# A helical minibinder against a Thermoactinomyces winged helix-turn-helix protein

The starting design is an 82-residue minibinder with three helices. Its target is a winged helix-turn-helix domain-containing protein from Thermoactinomyces. Nothing here was measured in an experiment: the structures and the effects on binding are all computed.

Target sequence: MNNKNKCVIIGKYKPTGKKAGAESGIPMVSNTNFKIAVGNNCFLDLNFETLIRDNMVISLSRTQFRLLYYLVQHLGKPVKSEELIAYAWGEFSTSKLCDLYVYINRLRQRIGDDTAKPKFLLTIRNIGYILYPISD

Starting design: NNEESLEELKKRRRENDRADEMLAEFLKKLKAAKSLEEQLEIVNRTEKEMEEEFKDSPKILREVRVVLKDMRKAVKEEMKKQ

Modelled complex:
Amino acid sequence: MNNKNKCVIIGKYKPTGKKAGAESGIPMVSNTNFKIAVGNNCFLDLNFETLIRDNMVISLSRTQFRLLYYLVQHLGKPVKSEELIAYAWGEFSTSKLCDLYVYINRLRQRIGDDTAKPKFLLTIRNIGYILYPISD
Amino acid sequence: NNEESLEELKKRRRENDRADEMLAEFLKKLKAAKSLEEQLEIVNRTEKEMEEEFKDSPKILREVRVVLKDMRKAVKEEMKKQ
Repeated sequence: MNNKNKCVIIGKYKPTGKKAGAESGIPMVSNTNFKIAVGNNCFLDLNFETLIRDNMVISLSRTQFRLLYYLVQHLGKPVKSEELIAYAWGEFSTSKLCDLYVYINRLRQRIGDDTAKPKFLLTIRNIGYILYPISD
Repeated sequence: NNEESLEELKKRRRENDRADEMLAEFLKKLKAAKSLEEQLEIVNRTEKEMEEEFKDSPKILREVRVVLKDMRKAVKEEMKKQ
């Protein structure tokens, strides 16, 4: 796994031919009164933009919430790094691969995952990330 | 029990957003650095800044230190590839 090196060595990544600016068609949810199940006794609160895990409220930054929300919408399915970056920061840029690596590390800590041996938020080499249902 | 007041939730959100701002600036500086030695200096300087900013927010400080430790390790590994 060489994702750490993307923060130190920048500029060698070439996108697979996609350009930022076209939305994927995932609508913004305007009604934020709902909670979305992420796993057993684990919910994403759209109104307060928090994670609720075992009745504990876990605060998130705006970017942490956006990344987690997108991963939850694709729960159990691989998500490309380019899609995560475009959703979280508005457009894809190769320079944001480093930022994404950092934010995934922070998300792992917030959801109670082990950053060295994660169980829920996994790296899929050369593709991106996958979030599995969060459980005990 | 998860009965935090609305004011506490807003405060924690602001602290998390502030940490995001400082990490974004850190990463911007890291990307603009001209050498691995400069990158190491930026990591070390950022840690001191975060310690001061979040001295009353130990959970955030612990989280950021994990990130900075990983970055320091990555920079040092690149330095070994002379």

Binder helix 1 makes the longest stretch of the interface. L6 and L9 rest against target F48, and R13 forms a salt bridge with target E49. N16, D17 and D20 face the target loop around S61 and the nearby target arginines. Further along, L23, L27 and K31 lie against the helical target surface between S95 and R106.

Binder helix 3 runs alongside, with E63 paired to target R106 and R110 and V67 against target V102 and R106. Its far end, together with Q39 on helix 2, meets the target's N-terminal segment. Throughout, residues belong to the binder unless marked as the target's. Each design is compared with the working design, the best one up to that point.

## Helix 1 and the adjoining edge of helix 3

D17N, in the middle of helix 1, lowers predicted affinity. Both aspartate and asparagine hydrogen-bond to the backbone of target R62, and asparagine also touches target S61. Nearby, however, R13 comes away from target S61 and R62, and N16 from target L60. A charged carboxylate may suit this site beside a target arginine better than a neutral amide of the same size.

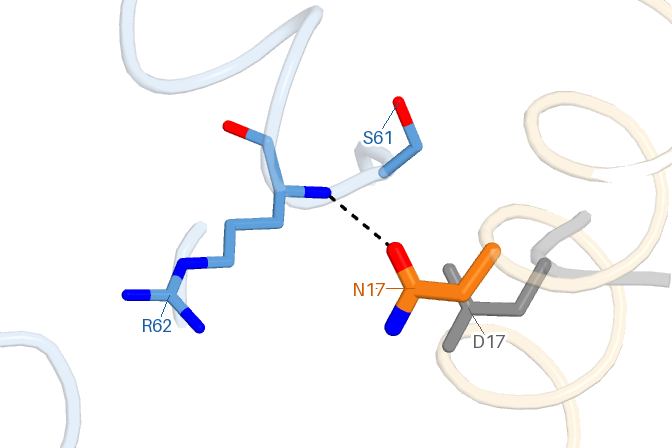
D17N beside target S61 and R62, with the old side chain in gray, the new one in orange and target residues in blue. Dashes in these pictures mark polar contacts in a single prediction; some don't hold up in repeat predictions, and the text doesn't count them.

One turn earlier, R13Q is expected to give a weaker binder. Arginine pairs with target E49 and lays its long side chain against target S61 and R62. Glutamine replaces all of this with a hydrogen bond to the backbone of target F48, which apparently does not make up for the lost charge and reach.

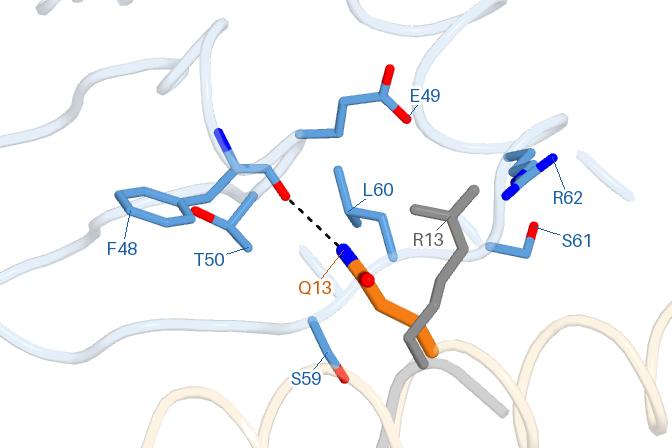
R13Q among target F48, E49, S61 and R62.

With L27K, toward the end of helix 1, predicted affinity is much lower. Leucine sits against target D99 and V102, whereas the lysine variant cannot be placed reliably on the target, so its contacts are unknown. Although target D99 might look like a partner for lysine, the likely problem is that a charge replaces a nonpolar group next to a valine.

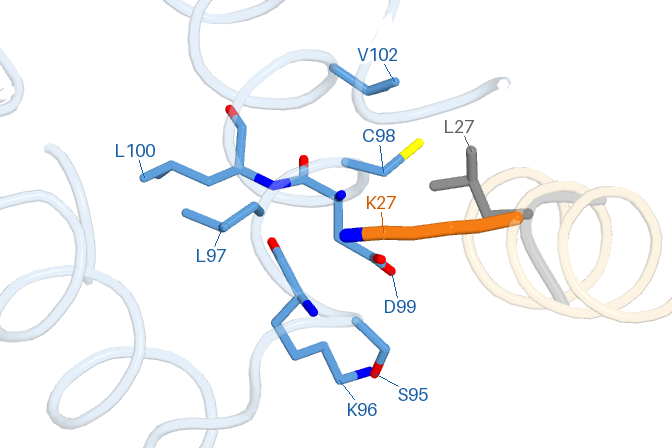
L27K laid onto the earlier design's pose, near target C98, D99 and V102.

On helix 3, I60Y is expected to hurt binding. Isoleucine has no consistent contact with the target, and the larger tyrosine only grazes target R110. Elsewhere, N16 gains a hydrogen bond to the backbone of target S59 while E78 loses its bond to target N5. These changes do not clearly explain the result.

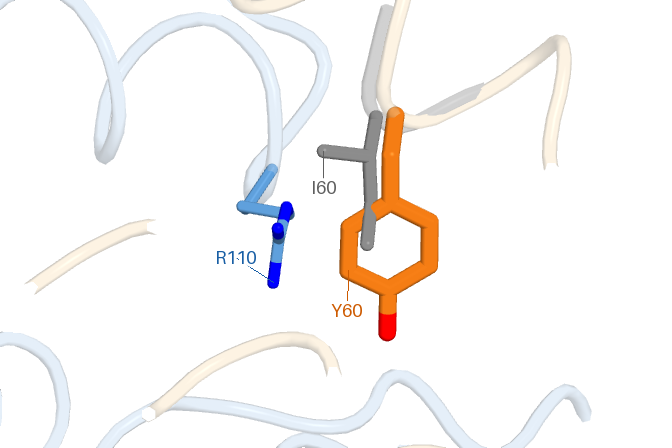
I60Y next to target R110.

R13A makes for a much weaker predicted binder. Alanine gives up the salt bridge to target E49 and the packing against target S61 and R62, and merely brushes target S59. The binder shifts, and D20 loses its hydrogen bond to target Y103. The penalty is larger than with glutamine, suggesting that a long polar side chain can do part of arginine's job and a methyl group very little of it.

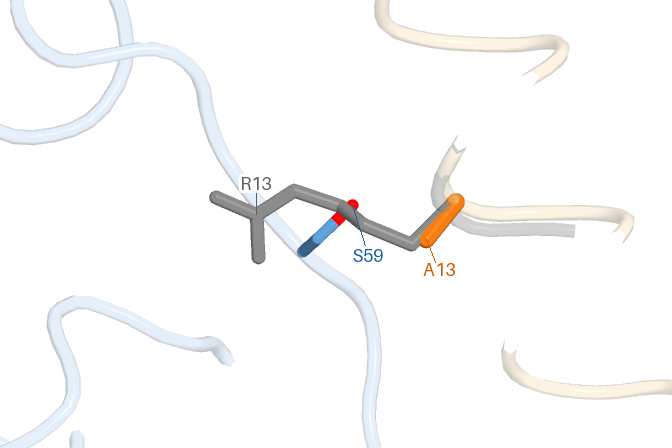
R13A near target S59, with the old binder laid onto the new pose.

Together, N2P and R12N leave predicted affinity about the same. Position 2, at the start of helix 1, makes no lasting contact as either residue. At position 12, packing against target S59 gives way to a hydrogen bond with it, possibly an even trade. The starting design remains the working design.

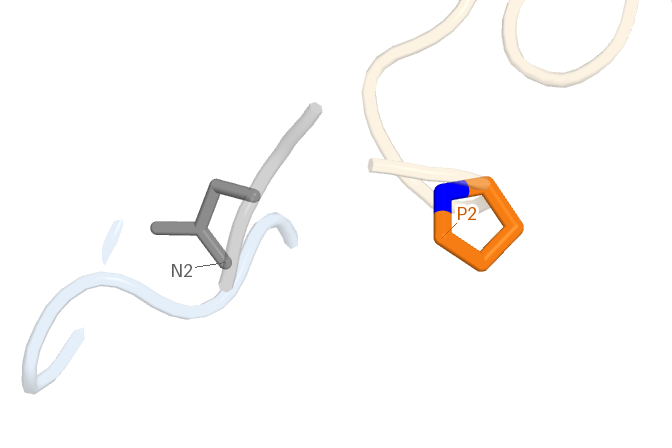
N2P with the old binder laid onto the new pose and no target residue close enough to draw.

## The target's arginine patch and the margins of the interface

N16D, on helix 1, raises predicted affinity. Asparagine hydrogen-bonds to target S59 and R110 and fits against target L60 and S61. Aspartate has nearly the same shape and keeps the loop contacts, while the hydrogen bond to target R110 becomes a salt bridge. Adding a complementary charge without adding bulk is the likely benefit. Among the changes elsewhere, L9 reaches target T50 and R12 bonds to the backbone of target V57. D16 is carried forward in the new working design.

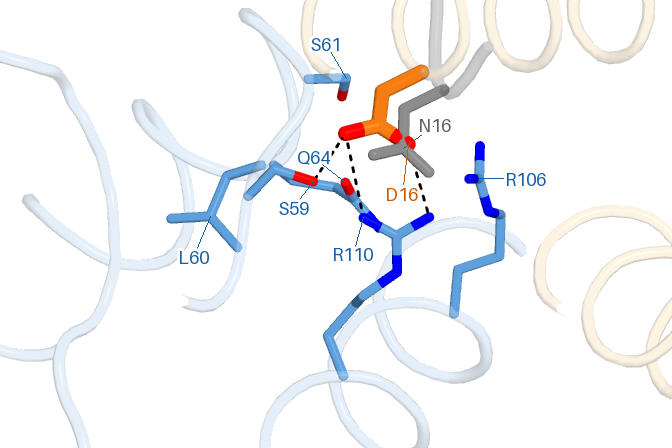
N16D among target S59, L60, S61, R106 and R110.

The design combining D16R and L30F is expected to be a much weaker binder. R16 still hydrogen-bonds to target S59 and lies along the loop, but it puts a positive charge close to target R106 and R110. Position 30 only skims the target's N-terminal segment as either leucine or phenylalanine. Repulsion at position 16 is the more plausible cause, though the two substitutions are not tested separately.

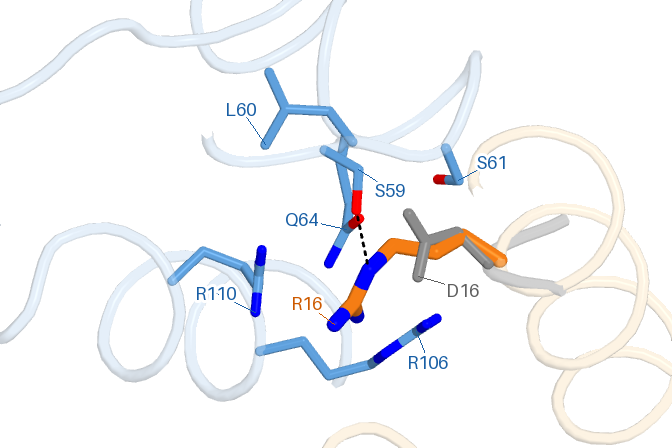
D16R with target S59, L60, S61, R106 and R110.

K34A in a binder loop and Q39M on helix 2 together make no appreciable difference to predicted affinity. Alanine drops a faint contact with target I10. Methionine gives up glutamine's hydrogen bond to the backbone of target C7 and its packing against target V8, and just grazes target I9 and I10. D70 also loses its links to target K4 and Y101. This margin of the interface appears to contribute little, and neither substitution is kept.

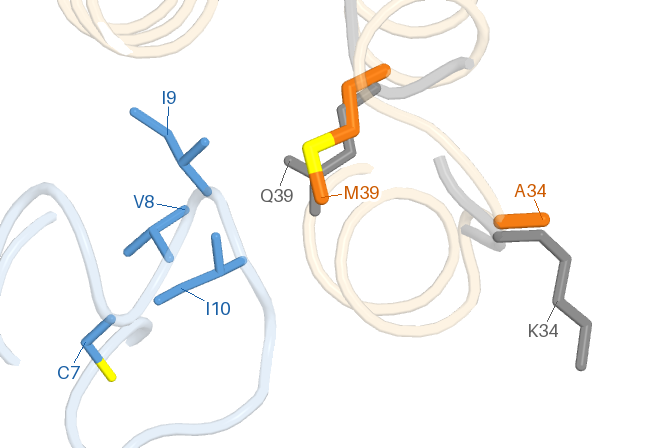
Q39M and K34A beside target C7, V8, I9 and I10.

Pairing K34A with E63R on helix 3 is expected to hurt binding badly. Glutamate forms salt bridges with target R106 and R110. Arginine keeps contact with target Q109 but loses those bridges and brings its own positive charge near target R106. The binder shifts, and L6 and L9 leave target F48. Since K34A is tolerated in the previous pair, the charge reversal is the likelier culprit, although it is not tested alone.

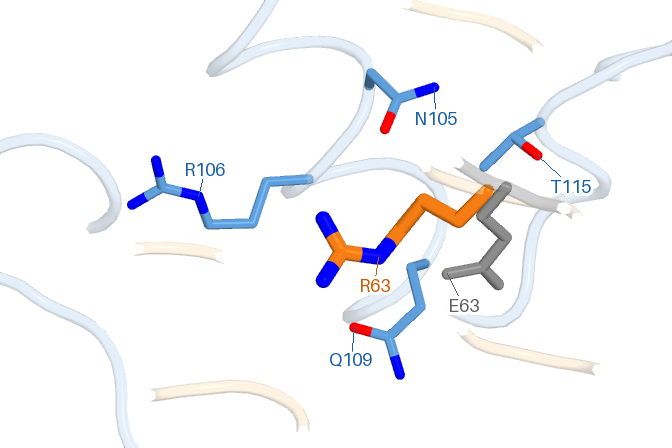
E63R near target N105, R106, Q109 and T115, with the old binder laid onto the new pose.

With R12N alone, predicted affinity is essentially unchanged. Arginine bonds to the backbone of target V57 and leans on target S59, while asparagine here retains only a light touch on that serine. The contacts of R12 therefore seem dispensable, unlike those of its neighbour R13. The working design keeps R12.

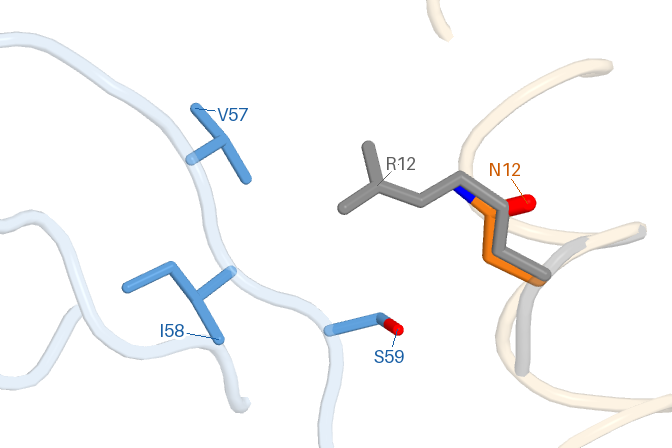
R12N alongside target V57, I58 and S59.

## The surface around target V102 and the neighbouring loop

L27F on helix 1 and L68M on helix 3 together give higher predicted affinity. Phenylalanine keeps leucine's contacts with target D99 and V102 and extends them to target C98 and Y103. The binder settles into a shifted pose in which D20 hydrogen-bonds to both the side chain and the backbone of target T63. Position 68 has no consistent target contact before or after. Broader packing by the aromatic ring is a reasonable explanation, but methionine could also contribute from within the binder. Both substitutions join D16 in the working design.

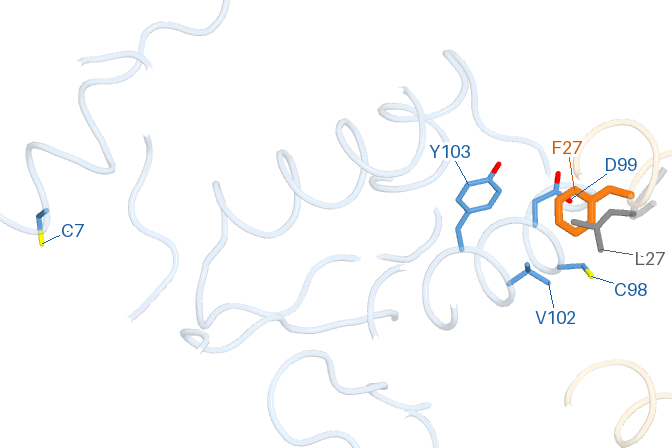
L27F with target C98, D99, V102 and Y103.

Predicted affinity is lower with D20E on helix 1 and K59P on helix 3. The longer glutamate keeps hydrogen bonds to target S61, T63 and Y103, but loses the salt bridge to target R106 and the bond to the backbone of target T63. Proline removes lysine's contact with target R110 and may disturb the helix. As the pose shifts, R13 also loses its salt bridge to target E49. Either substitution, or both, could be responsible.

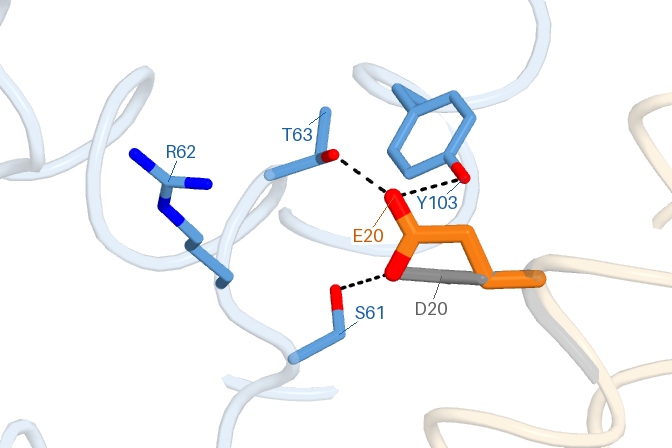
D20E among target S61, R62, T63 and Y103, with the old binder laid onto the new pose.

R12L with A19D, both on helix 1, is expected to yield a far weaker binder. In the working design, R12 contacts target V57 and S59, and A19 lightly touches target R106. The variant has no dependable bound structure, so its contacts cannot explain the loss. Position 12 tolerates asparagine, but that does not establish that it tolerates leucine. The result does show that placing another acid near the target arginines is no guarantee of a gain.

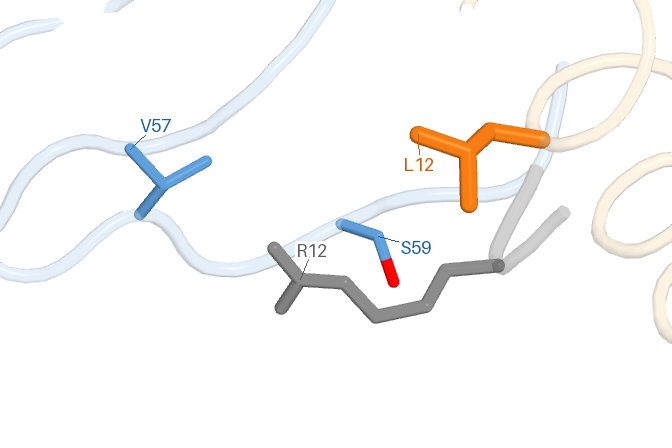
R12L laid onto the earlier design's pose, near target V57 and S59.

V67L, on helix 3, is expected to hurt binding. Valine now fits against target V102 and N105, whereas leucine touches only the former. D70 also loses its hold on target Y101, and E63 its packing against target R106. The longer, differently branched side chain may keep helix 3 from sitting as closely against the target.

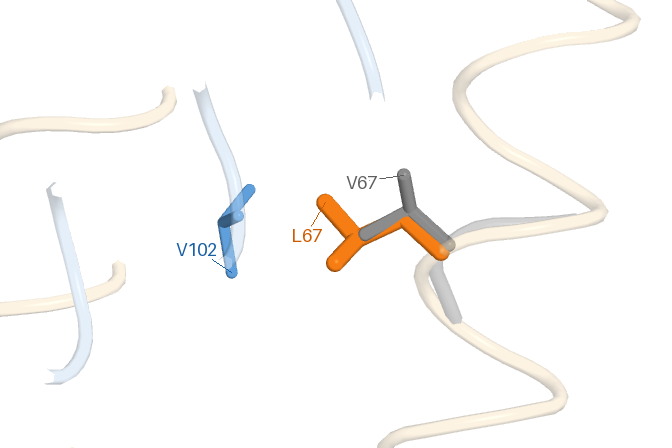
V67L beside target V102, with the old binder laid onto the new pose.

Combining the reversion F27L with K31S lowers predicted affinity. Leucine retains target D99 and V102 but no longer reaches target C98 or Y103, and position 31 moves from target S95 to target I10. The pose shifts, and the bonds between D20 and target T63 disappear even though M68 is still present. This supports a role for the ring at position 27, with the caveat that K31S may share the blame.

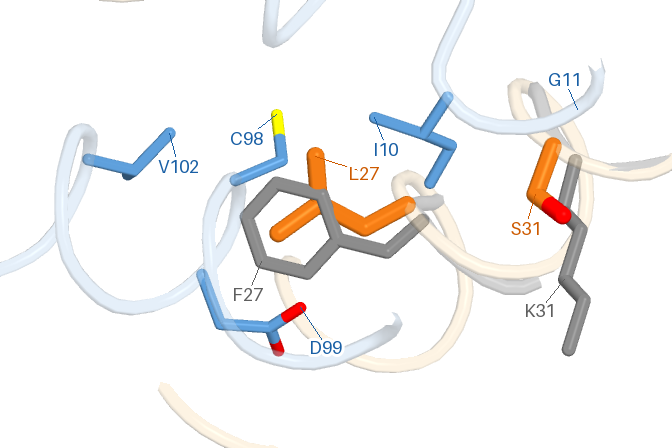
F27L and K31S near target I10, C98, D99 and V102, with the old binder laid onto the new pose.

## The N-terminal half of helix 1

A design carrying L9Q and R13N has much lower predicted affinity. L9 normally covers target F48 and T50, and R13 supplies the salt bridge to target E49. No reliable pose emerges for the variant. Losing nonpolar packing and a charge pair together probably loosens this end of the helix, though the share of each substitution is unknown.

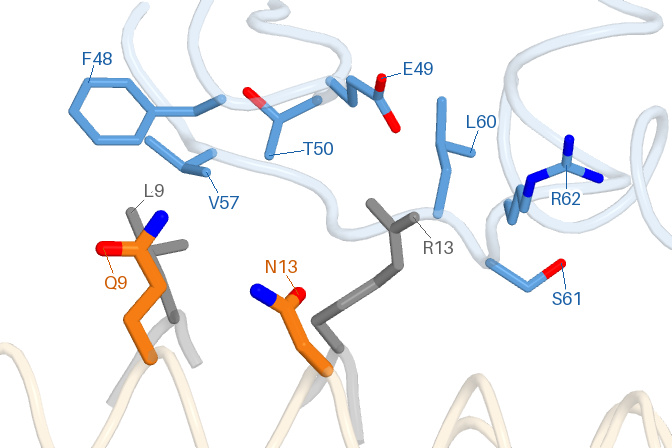
R13N and L9Q laid onto the earlier design's pose, near target F48, E49, T50, S61 and R62.

N2L is expected neither to help nor to hurt. Neither side chain engages the target in a sustained way, and R12 loses its bond to the backbone of target V57 at no evident cost. This agrees with the earlier tolerance at positions 2 and 12. The substitution is not kept.

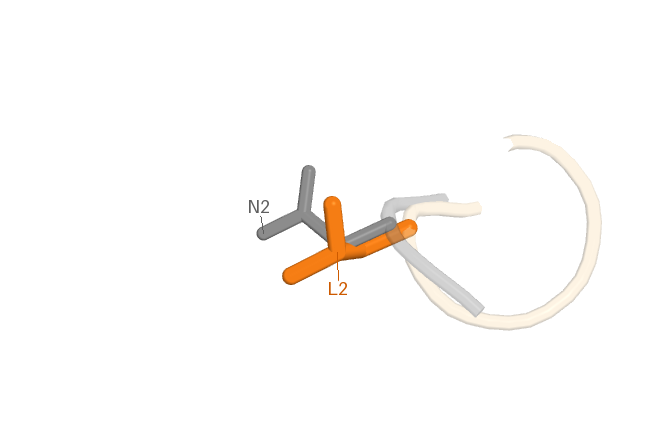
N2L with the old binder laid onto the new pose and no target residue within drawing range.

D16Y sharply lowers predicted affinity. Aspartate fits against target S59, L60 and S61 while pairing with target R110, and the tyrosine variant cannot be positioned with any certainty. Tyrosine lacks the negative charge, and its ring is probably too large for the site. That reading fits the other residues seen here: aspartate is favored over the similarly compact asparagine, and the design with the bulky, positive arginine fares poorly.

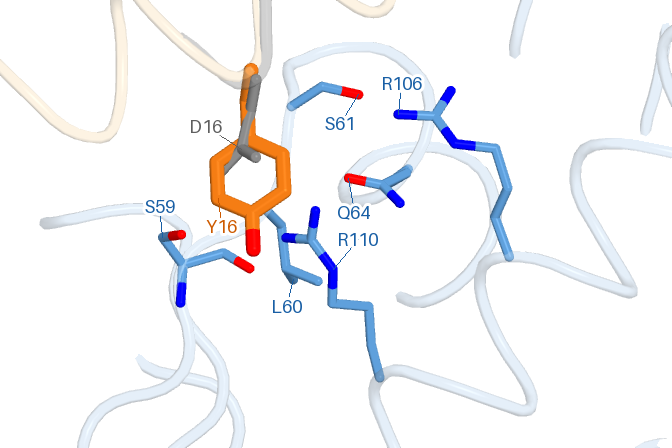
D16Y laid onto the earlier design's pose, among target S59, L60, S61, R106 and R110.

## The interface as a whole

The best design carries N16D, L27F and L68M. It is expected to be a stronger binder than the starting design, and its interface is predicted with confidence.

Final design: NNEESLEELKKRRREDDRADEMLAEFFKKLKAAKSLEEQLEIVNRTEKEMEEEFKDSPKILREVRVVMKDMRKAVKEEMKKQ

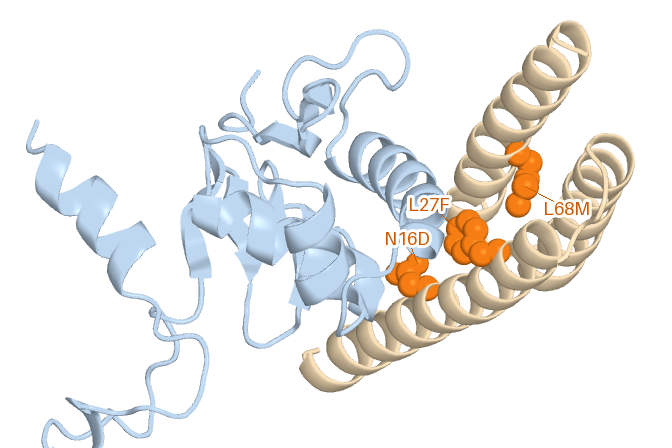
The whole final complex, with the target in pale blue, the binder in pale orange and side chains that differ from the start as orange spheres.

The predictions favor a binder that meets target R106 and R110 with well-placed acids: aspartate at position 16 and, on the evidence of paired substitutions, aspartate at 20 and glutamate at 63. Aspartate is also preferred to asparagine at 17, by the backbone of target R62. Position 13 calls for the opposite charge, a long arginine that reaches target E49 while lying against the target loop.

Nonpolar packing flanks this charged centre. On one side, the best design retains L6 and L9 over target F48. On the other, the predictions favor a hydrophobic residue at 27, with phenylalanine doing best in the company of M68, and valine over leucine at 67. Positions 2, 34 and 39 appear more permissive, and position 12 accepts asparagine.

The predictions argue against positive charge facing the target arginines from 16 or 63, bulk at 16, lysine at 27 and a shorter, neutral side chain at 13. Even conservative substitutions in the centre of the interface can lower predicted affinity, so each side chain there should match its site in both shape and charge.